# Designing a minibinder against an RlpA family protein

The target is a septal ring lytic transglycosylase of the RlpA family from Deinococcus rubellus, and the sequence used may be just one domain of it. Its binding site is made almost entirely of loops, which present aromatic, charged and glycine residues to an 81-residue helical minibinder.

Target sequence: MRLRGWLIAATLLASPTALAVRGQAVYYGGKYNPHTRMTAAHRTLPLGSWVRVSLSNGHSVDVLINDRGPFGNSRRIVDLSRTAAARLGILSKGVTEVDVRVLKYGRTGSVRR

Starting binder: ESPSDKIKRLVKEGEYEKLKKHLAKFFPDLGKYAEKVIKILRLAANGNIAEARKLAAEIPSPDIREFLLIMAQVYEDERNQ

The predicted pose of the binder on its target:
Amino acid sequence: MRLRGWLIAATLLASPTALAVRGQAVYYGGKYNPHTRMTAAHRTLPLGSWVRVSLSNGHSVDVLINDRGPFGNSRRIVDLSRTAAARLGILSKGVTEVDVRVLKYGRTGSVRR
Amino acid sequence: ESPSDKIKRLVKEGEYEKLKKHLAKFFPDLGKYAEKVIKILRLAANGNIAEARKLAAEIPSPDIREFLLIMAQVYEDERNQ
């Protein structure tokens, strides 16, 4: 039985502790995706990337980057779908301080479909 | 409706007063650039990507300039599909 190698590779894909960026989250209605409503806009990350958006209280959500924005205020680093914002518990808070960590990079993005 | 999809829709529909009102929520300094922003977005929407980028680079406001360059890339990506 030669199963030793595969466990290490699966665990390491989560890369959970580096590359968090602190800033503000806002939310909007979200852009349609056929597979999930847990989505967000980001100005520069490749479309198809997955990120973890975390509050200081330890609550977090994992969201698919499928859109561009937020625009204007550079402190706003992510714009969550309403579904994701509800799951994170921030609908009543509006602009909220978060940490954003990349879980998986998407391919170089375009607004296809 | 996503922020970029809303902007594209308003440009396509010619709803420029709604577009200005919408963009003003993001850019406090929009007022003096509003007509140039609309011109640049129309150029990009019509496929004139190089000219849209050239004019966007002339905008002094860093946030408006970044927005226009992102939108030019959005329109270019759509045309190259």

Every structure here is computed, and every effect on binding is a model's prediction rather than a measurement.

At the start, binder P3, I7 and F67 rest against target F71, while binder I70 touches target R43, R68 and F71. Salt bridges join binder D5 to target K31 and binder E66 to target R43. Each round makes substitutions in the binder and compares the variant with the parent, the best design so far.

## Helices 1 and 5

Round 1 tests D5E with D63F, and the predicted result is a large loss relative to the parent. Binder D5 in helix 1 pairs with target K31, and binder D63 in helix 5 grazes target G72. The variant cannot be placed reliably, so its contacts are unknown. Glutamate keeps the charge but reaches farther, and phenylalanine adds bulk beside a loop backbone; either might disturb the fit.

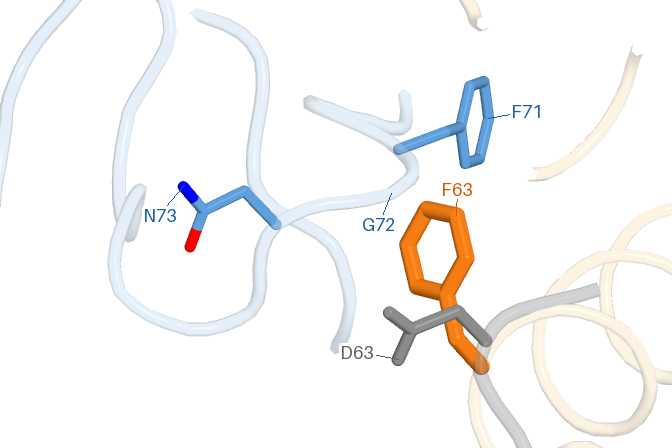
D63F overlaid on the parent's pose near target F71, G72 and N73, with the old side chain gray, the new one orange and target residues blue. Here and below, any dashes link polar atoms that lie close in one sampled model; only those that persist from model to model count as bonds in the text.

Round 2 brings K8H and E78R: probable severe impairment. Neither binder K8 in helix 1 nor E78 in helix 5 holds a steady contact with the target, yet the model finds no dependable pose for the variant. The contacts do not explain this.

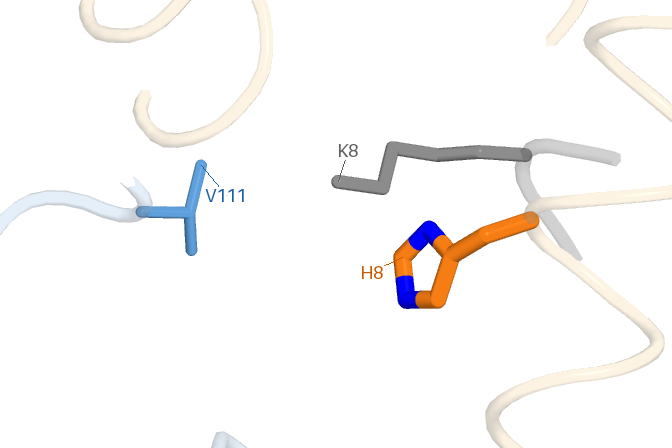
K8H overlaid on the parent's pose, near target V111.

In round 3, with F26H, F67V and I70V, the modelled grip loosens sharply. Binder F26 in helix 2 brushes target F71 and G72, while F67 and I70 in helix 5 both lie against that phenylalanine. No clear pose emerges. Histidine is more polar and both valines are smaller than what they replace, so the set plausibly strips nonpolar cover from the target's ring.

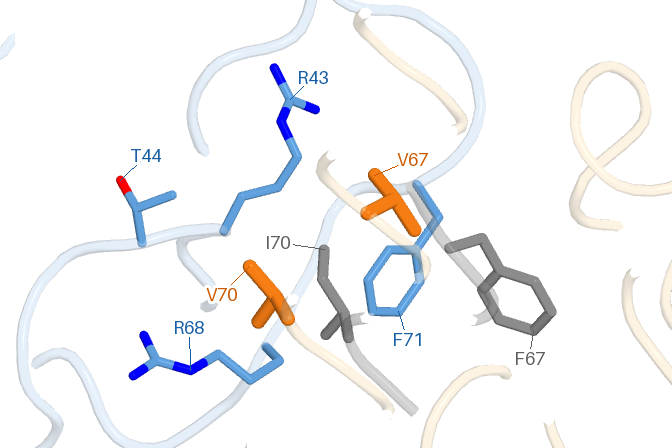
I70V and F67V beside target R43, R68 and F71.

## Helix 2 and the surroundings of target F71

Round 4 examines H22F with M71L, and the prediction is a large gain over the parent. Binder position 22, in helix 2, has no steady target contact before or after. In helix 5, binder M71 only skims target F71, whereas L71 sits firmly against it. Binder S4 and F26 also settle onto that ring, although binder S2 loses contact with target K31 and S4 gives up its hydrogen bond to target D67.

Leucine is branched and less flexible than methionine, so it may give the ring a better-defined surface, while F22 may steady the binder's fold. Neither can be credited alone. Both substitutions enter the parent.

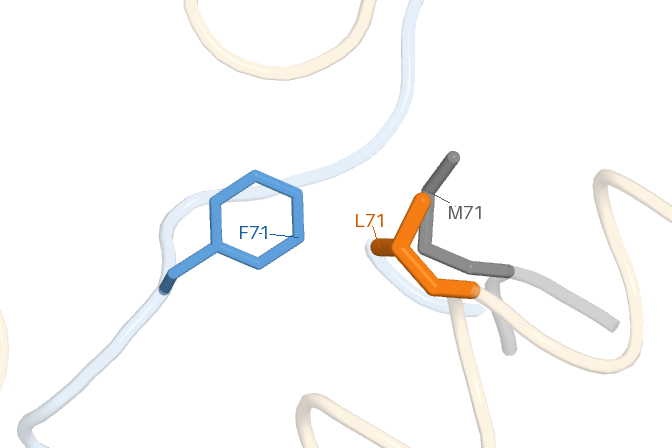
M71L beside target F71.

Round 5 combines K18E, P28D and E58K: probable improvement. These binder positions lie in helix 2, the following loop and helix 4. None touches the target steadily in either design, so the contacts leave the gain unexplained. All three are carried forward.

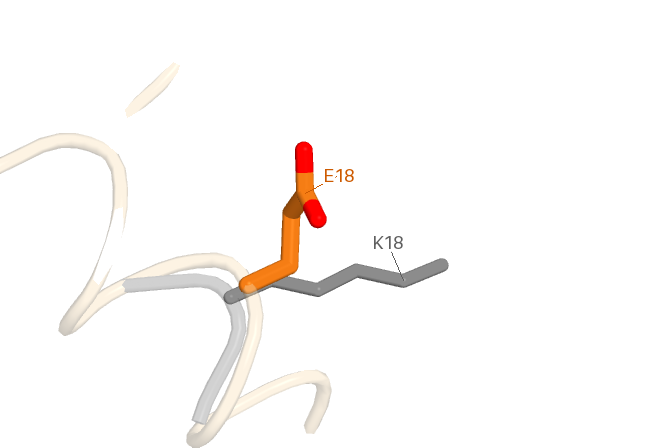
K18E, with no target residue close enough to be drawn.

## Facing target Y28, G72 and R43

With P3K and F27L in round 6, the predicted grip becomes much looser. Binder P3 in helix 1 lies against target Y28 and F71, and binder F27, in a loop, covers target G72. The variant has no trustworthy placement. Proline offers a compact nonpolar surface that a charged lysine may not reproduce, and leucine lacks the flat face that lets an aromatic ring lie along a glycine backbone.

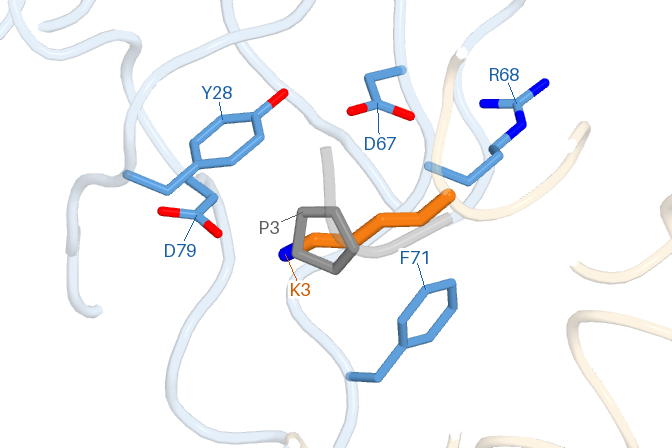
P3K among target Y28, D67, R68, F71 and D79.

Round 7 tests F27I with D63E, and the computed outcome is a heavy loss. Both binder positions touch target G72 in the parent, and the variant's pose is unresolved. Glycine has no side chain, so its partners meet the backbone directly. Removing a flat ring and lengthening an acid could each spoil that close approach.

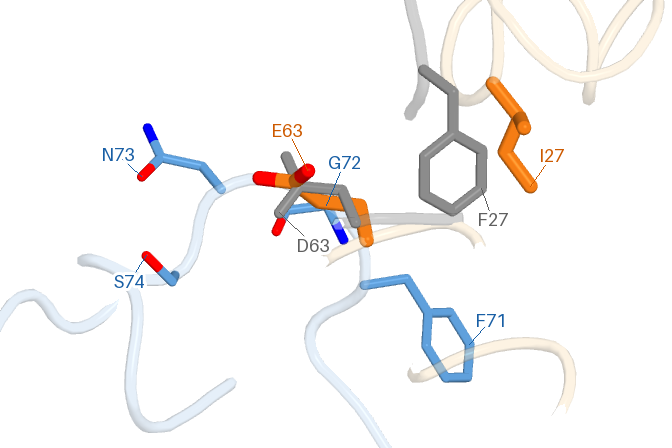
D63E and F27I overlaid on the parent's pose, near target F71, G72 and N73.

Round 8 pairs E66W with I70L in helix 5: probable strong impairment. Binder W66 still touches target R43, but the salt bridge made by E66 is gone. Binder I70 contacts target R43 and R68, whereas L70 contacts R68 and F71, and binder D63 newly reaches target N73. Those new contacts do not appear to compensate. A likely reading is that the arginine is better served by an opposite charge, though the leucine may share the blame.

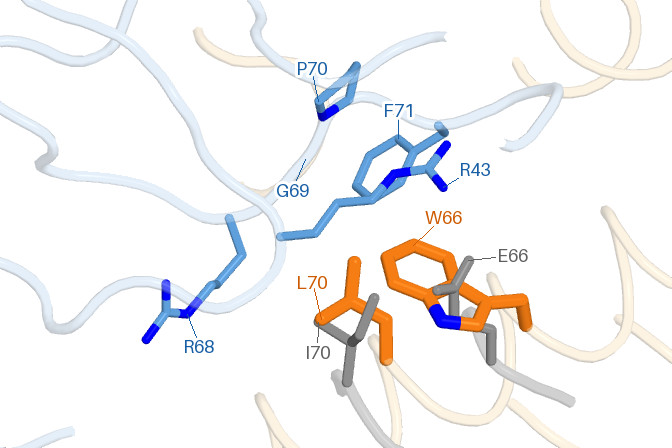
I70L and E66W near target R43, R68 and F71.

In round 9, F27I with D63I, the modelled grip slackens greatly. The parent's contacts with target G72 are again at stake, and the model cannot settle on a pose. All three variants lacking binder F27 fare this way, which suggests that the ring matters, although each carries a second substitution.

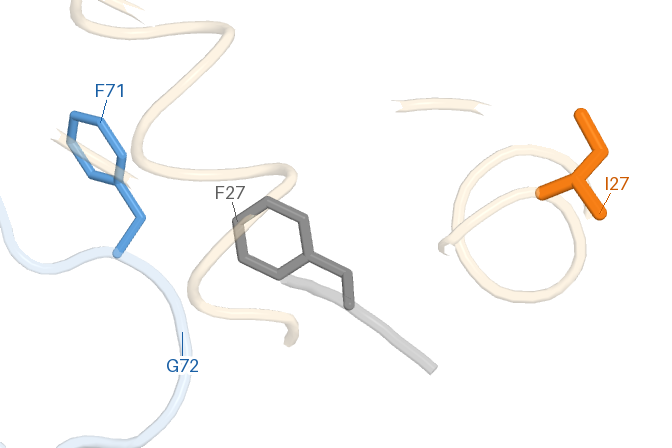
F27I overlaid on the parent's pose, beside target F71 and G72.

## The binder's N terminus and the length of helix 5

Round 10 examines S2K with V74T, and the prediction is a steep loss. Binder S2, just before helix 1, hydrogen bonds to target D67; K2 merely touches it, despite their opposite charges. In helix 5, binder V74 rests on target R68, but the similarly sized, more polar T74 makes no steady contact.

The pose also shifts. Binder S4 regains its hydrogen bond to target D67, while binder P3 leaves target F71 and binder D5 loses its salt bridge with target K31. Small local changes can thus affect contacts elsewhere.

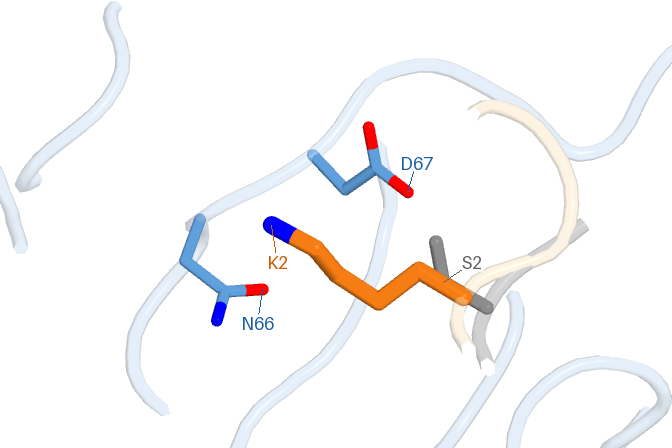
S2K near target N66 and D67, with the parent overlaid on the new pose.

Round 11 makes S4A, F67M and I70Y: probable major impairment. In the parent, binder S4 and F67 flank target F71, and binder I70 lies against target R43 and R68. No convincing complex is modelled. Alanine removes a hydroxyl, methionine replaces a rigid ring with a flexible chain, and tyrosine may be too large for the space by the arginines.

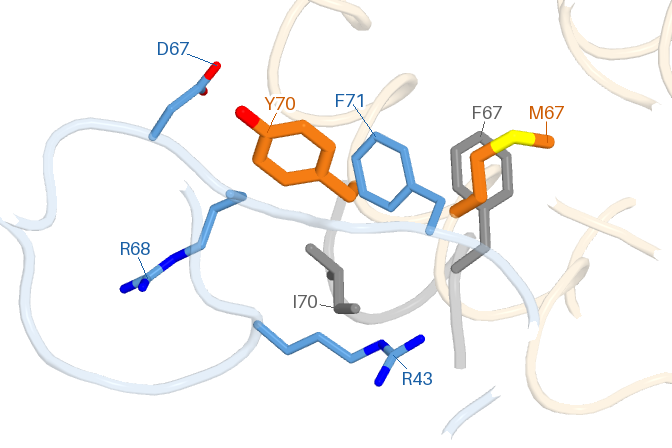
I70Y and F67M beside target R43, R68 and F71.

With D63E, E66D and F67L in round 12, the predicted grip loosens, though less drastically. Binder E63 still meets target G72, and binder L67 still meets target F71. Binder D66, one carbon shorter than glutamate, no longer holds target R43. That lost salt bridge is the most visible explanation, and it suggests that reach matters as well as charge.

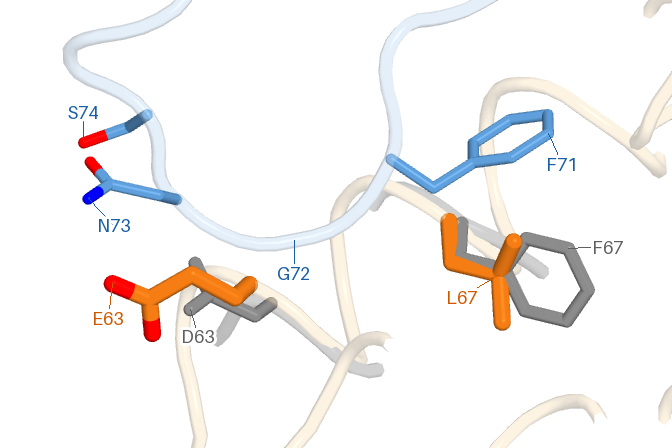
D63E and F67L near target F71, G72 and N73.

## The rim of the aromatic contact

Round 13 tests S4D, F26Y and I70V, and the computed result is a large loss. Binder S4 and F26 border target F71 in the parent, and binder I70 meets target R43 and R68. The variant's position is uncertain. A new charge and a new hydroxyl beside a nonpolar ring may be costly to shield from water, and valine offers the arginines less surface.

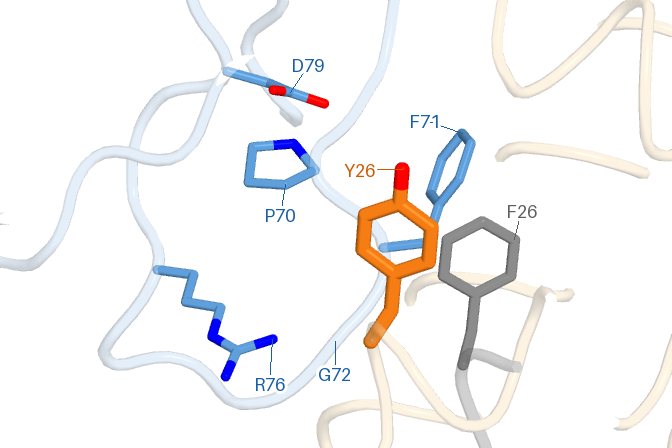
F26Y near target P70, F71, G72, R76 and D79.

Round 14 introduces N48K, L71K and D77E: probable severe impairment. Binder N48, in a loop, and D77, in helix 5, make no steady target contact, whereas binder L71 rests on target F71. With no reliable pose to inspect, the lysine at 71 is the natural suspect, since it puts a charge into a nonpolar cluster.

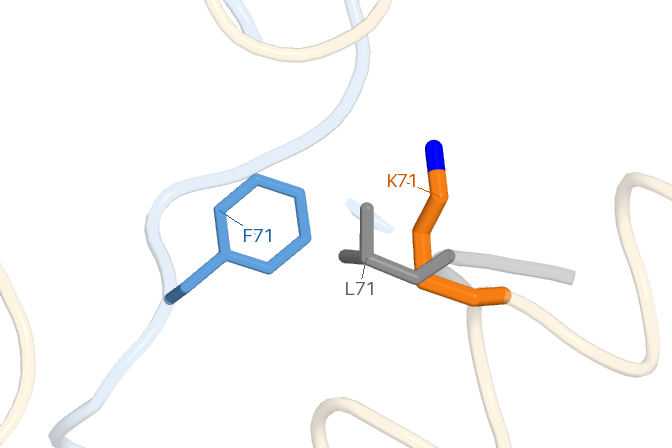
L71K beside target F71.

In round 15, S4D with V74F, the modelled grip weakens sharply. The parent sets binder S4 against target F71 and binder V74 against target R68; the variant finds no definite placement. Aspartate might be repelled by nearby target D67, and phenylalanine might crowd the arginine.

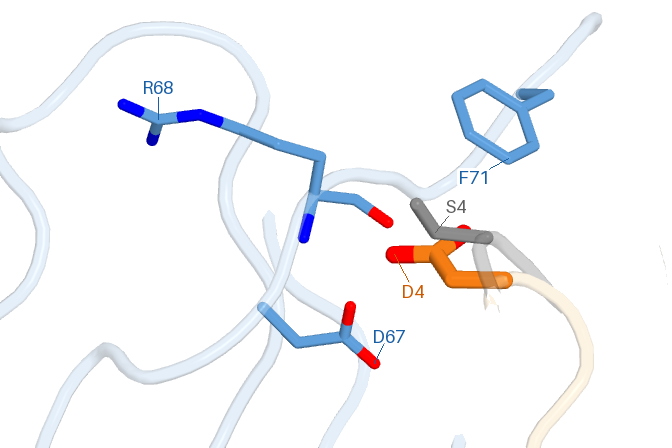
S4D overlaid on the parent's pose, near target D67, R68 and F71.

Round 16 examines D5E with F26E, and the prediction is a large loss. Binder D5 supplies the salt bridge to target K31, and binder F26 helps enclose target F71. The pose is again undetermined. A carboxylate is a poor stand-in for a ring, and like histidine and tyrosine it makes position 26 more polar, though the longer acid at 5 may contribute.

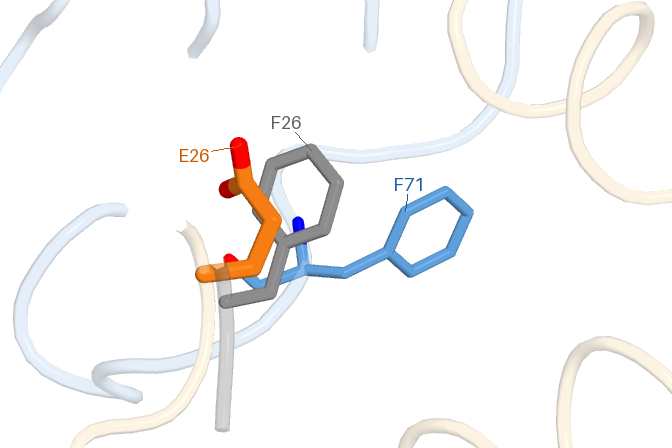
F26E beside target F71.

## Helix 5 opposite target G72

Round 17 combines S4A, D63T and E66Q: probable strong impairment. In the parent these binder positions meet target F71, G72 and R43, respectively, and the variant cannot be positioned with confidence. Glutamine has glutamate's length without its charge, so it cannot form the salt bridge. This fits the other results at 66, but the accompanying substitutions may also matter.

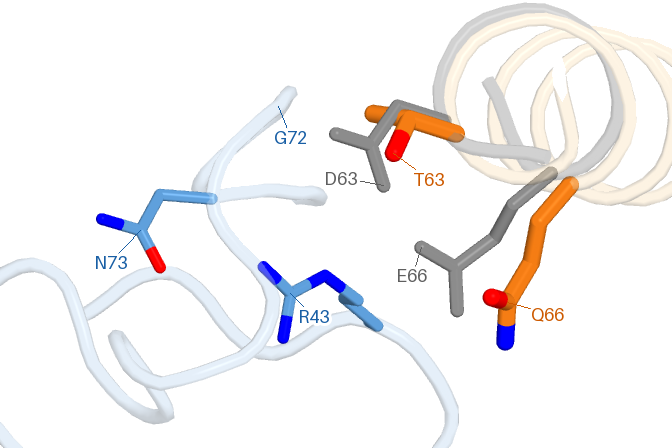
E66Q and D63T overlaid on the parent's pose, near target R43, G72 and N73.

With V37T and D63S in round 18, the predicted grip tightens. Binder position 37, in helix 3, has no steady target contact either way. Binder S63 keeps the contact that D63 makes with target G72, while binder P3 loses touch with target F71. Serine is the smallest residue tried at 63 and may sit more easily against the backbone, though its effect cannot be separated from that of V37T. Both substitutions are kept.

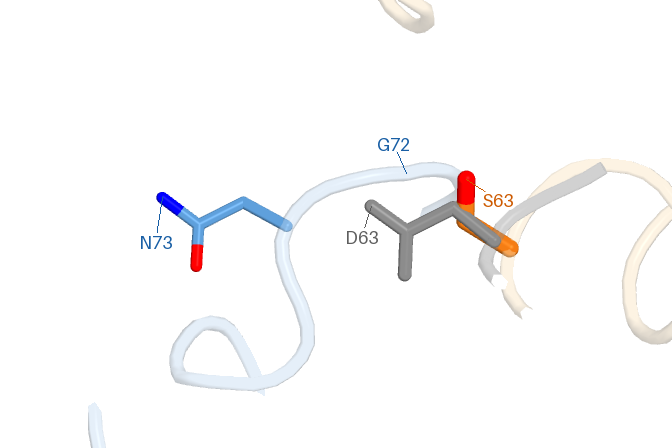
D63S beside target G72 and N73.

## The whole interface

The best design is the round 18 variant, carrying K18E, H22F, P28D, V37T, E58K, D63S and M71L. It is predicted to bind far better than the start, with a confidently modelled interface.

Final binder: ESPSDKIKRLVKEGEYEELKKFLAKFFDDLGKYAEKTIKILRLAANGNIAEARKLAAKIPSPSIREFLLILAQVYEDERNQ

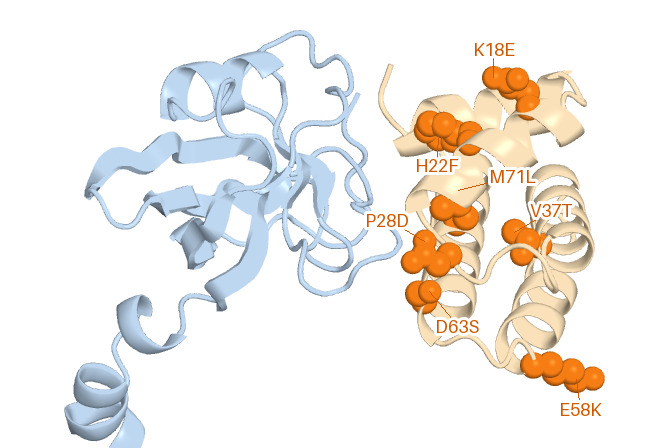
The whole final complex, with the target pale blue, the binder pale orange and side chains that differ from the start as orange spheres.

The predictions favor a largely nonpolar enclosure for target F71, built from binder I7, F26, F27, F67, I70 and L71, with S4 at its edge. They favor phenylalanine at 26, 27 and 67 and leucine at 71. Opposite target G72, they favor the flat ring of binder F27 and a small serine at 63. Binder P3 and F26 cover target Y28, and the compact, branched I70 and V74 suit target R68.

Around this core, the favored polar pairs are binder E66 with target R43, binder D5 with target K31, and binder S2 hydrogen bonded to target D67. Because every substitution is tested in company, these preferences remain inferences. On that footing, avoid adding charge or polarity around target F71, adding bulk at binder 63, 70 or 74, and shortening or neutralizing binder E66.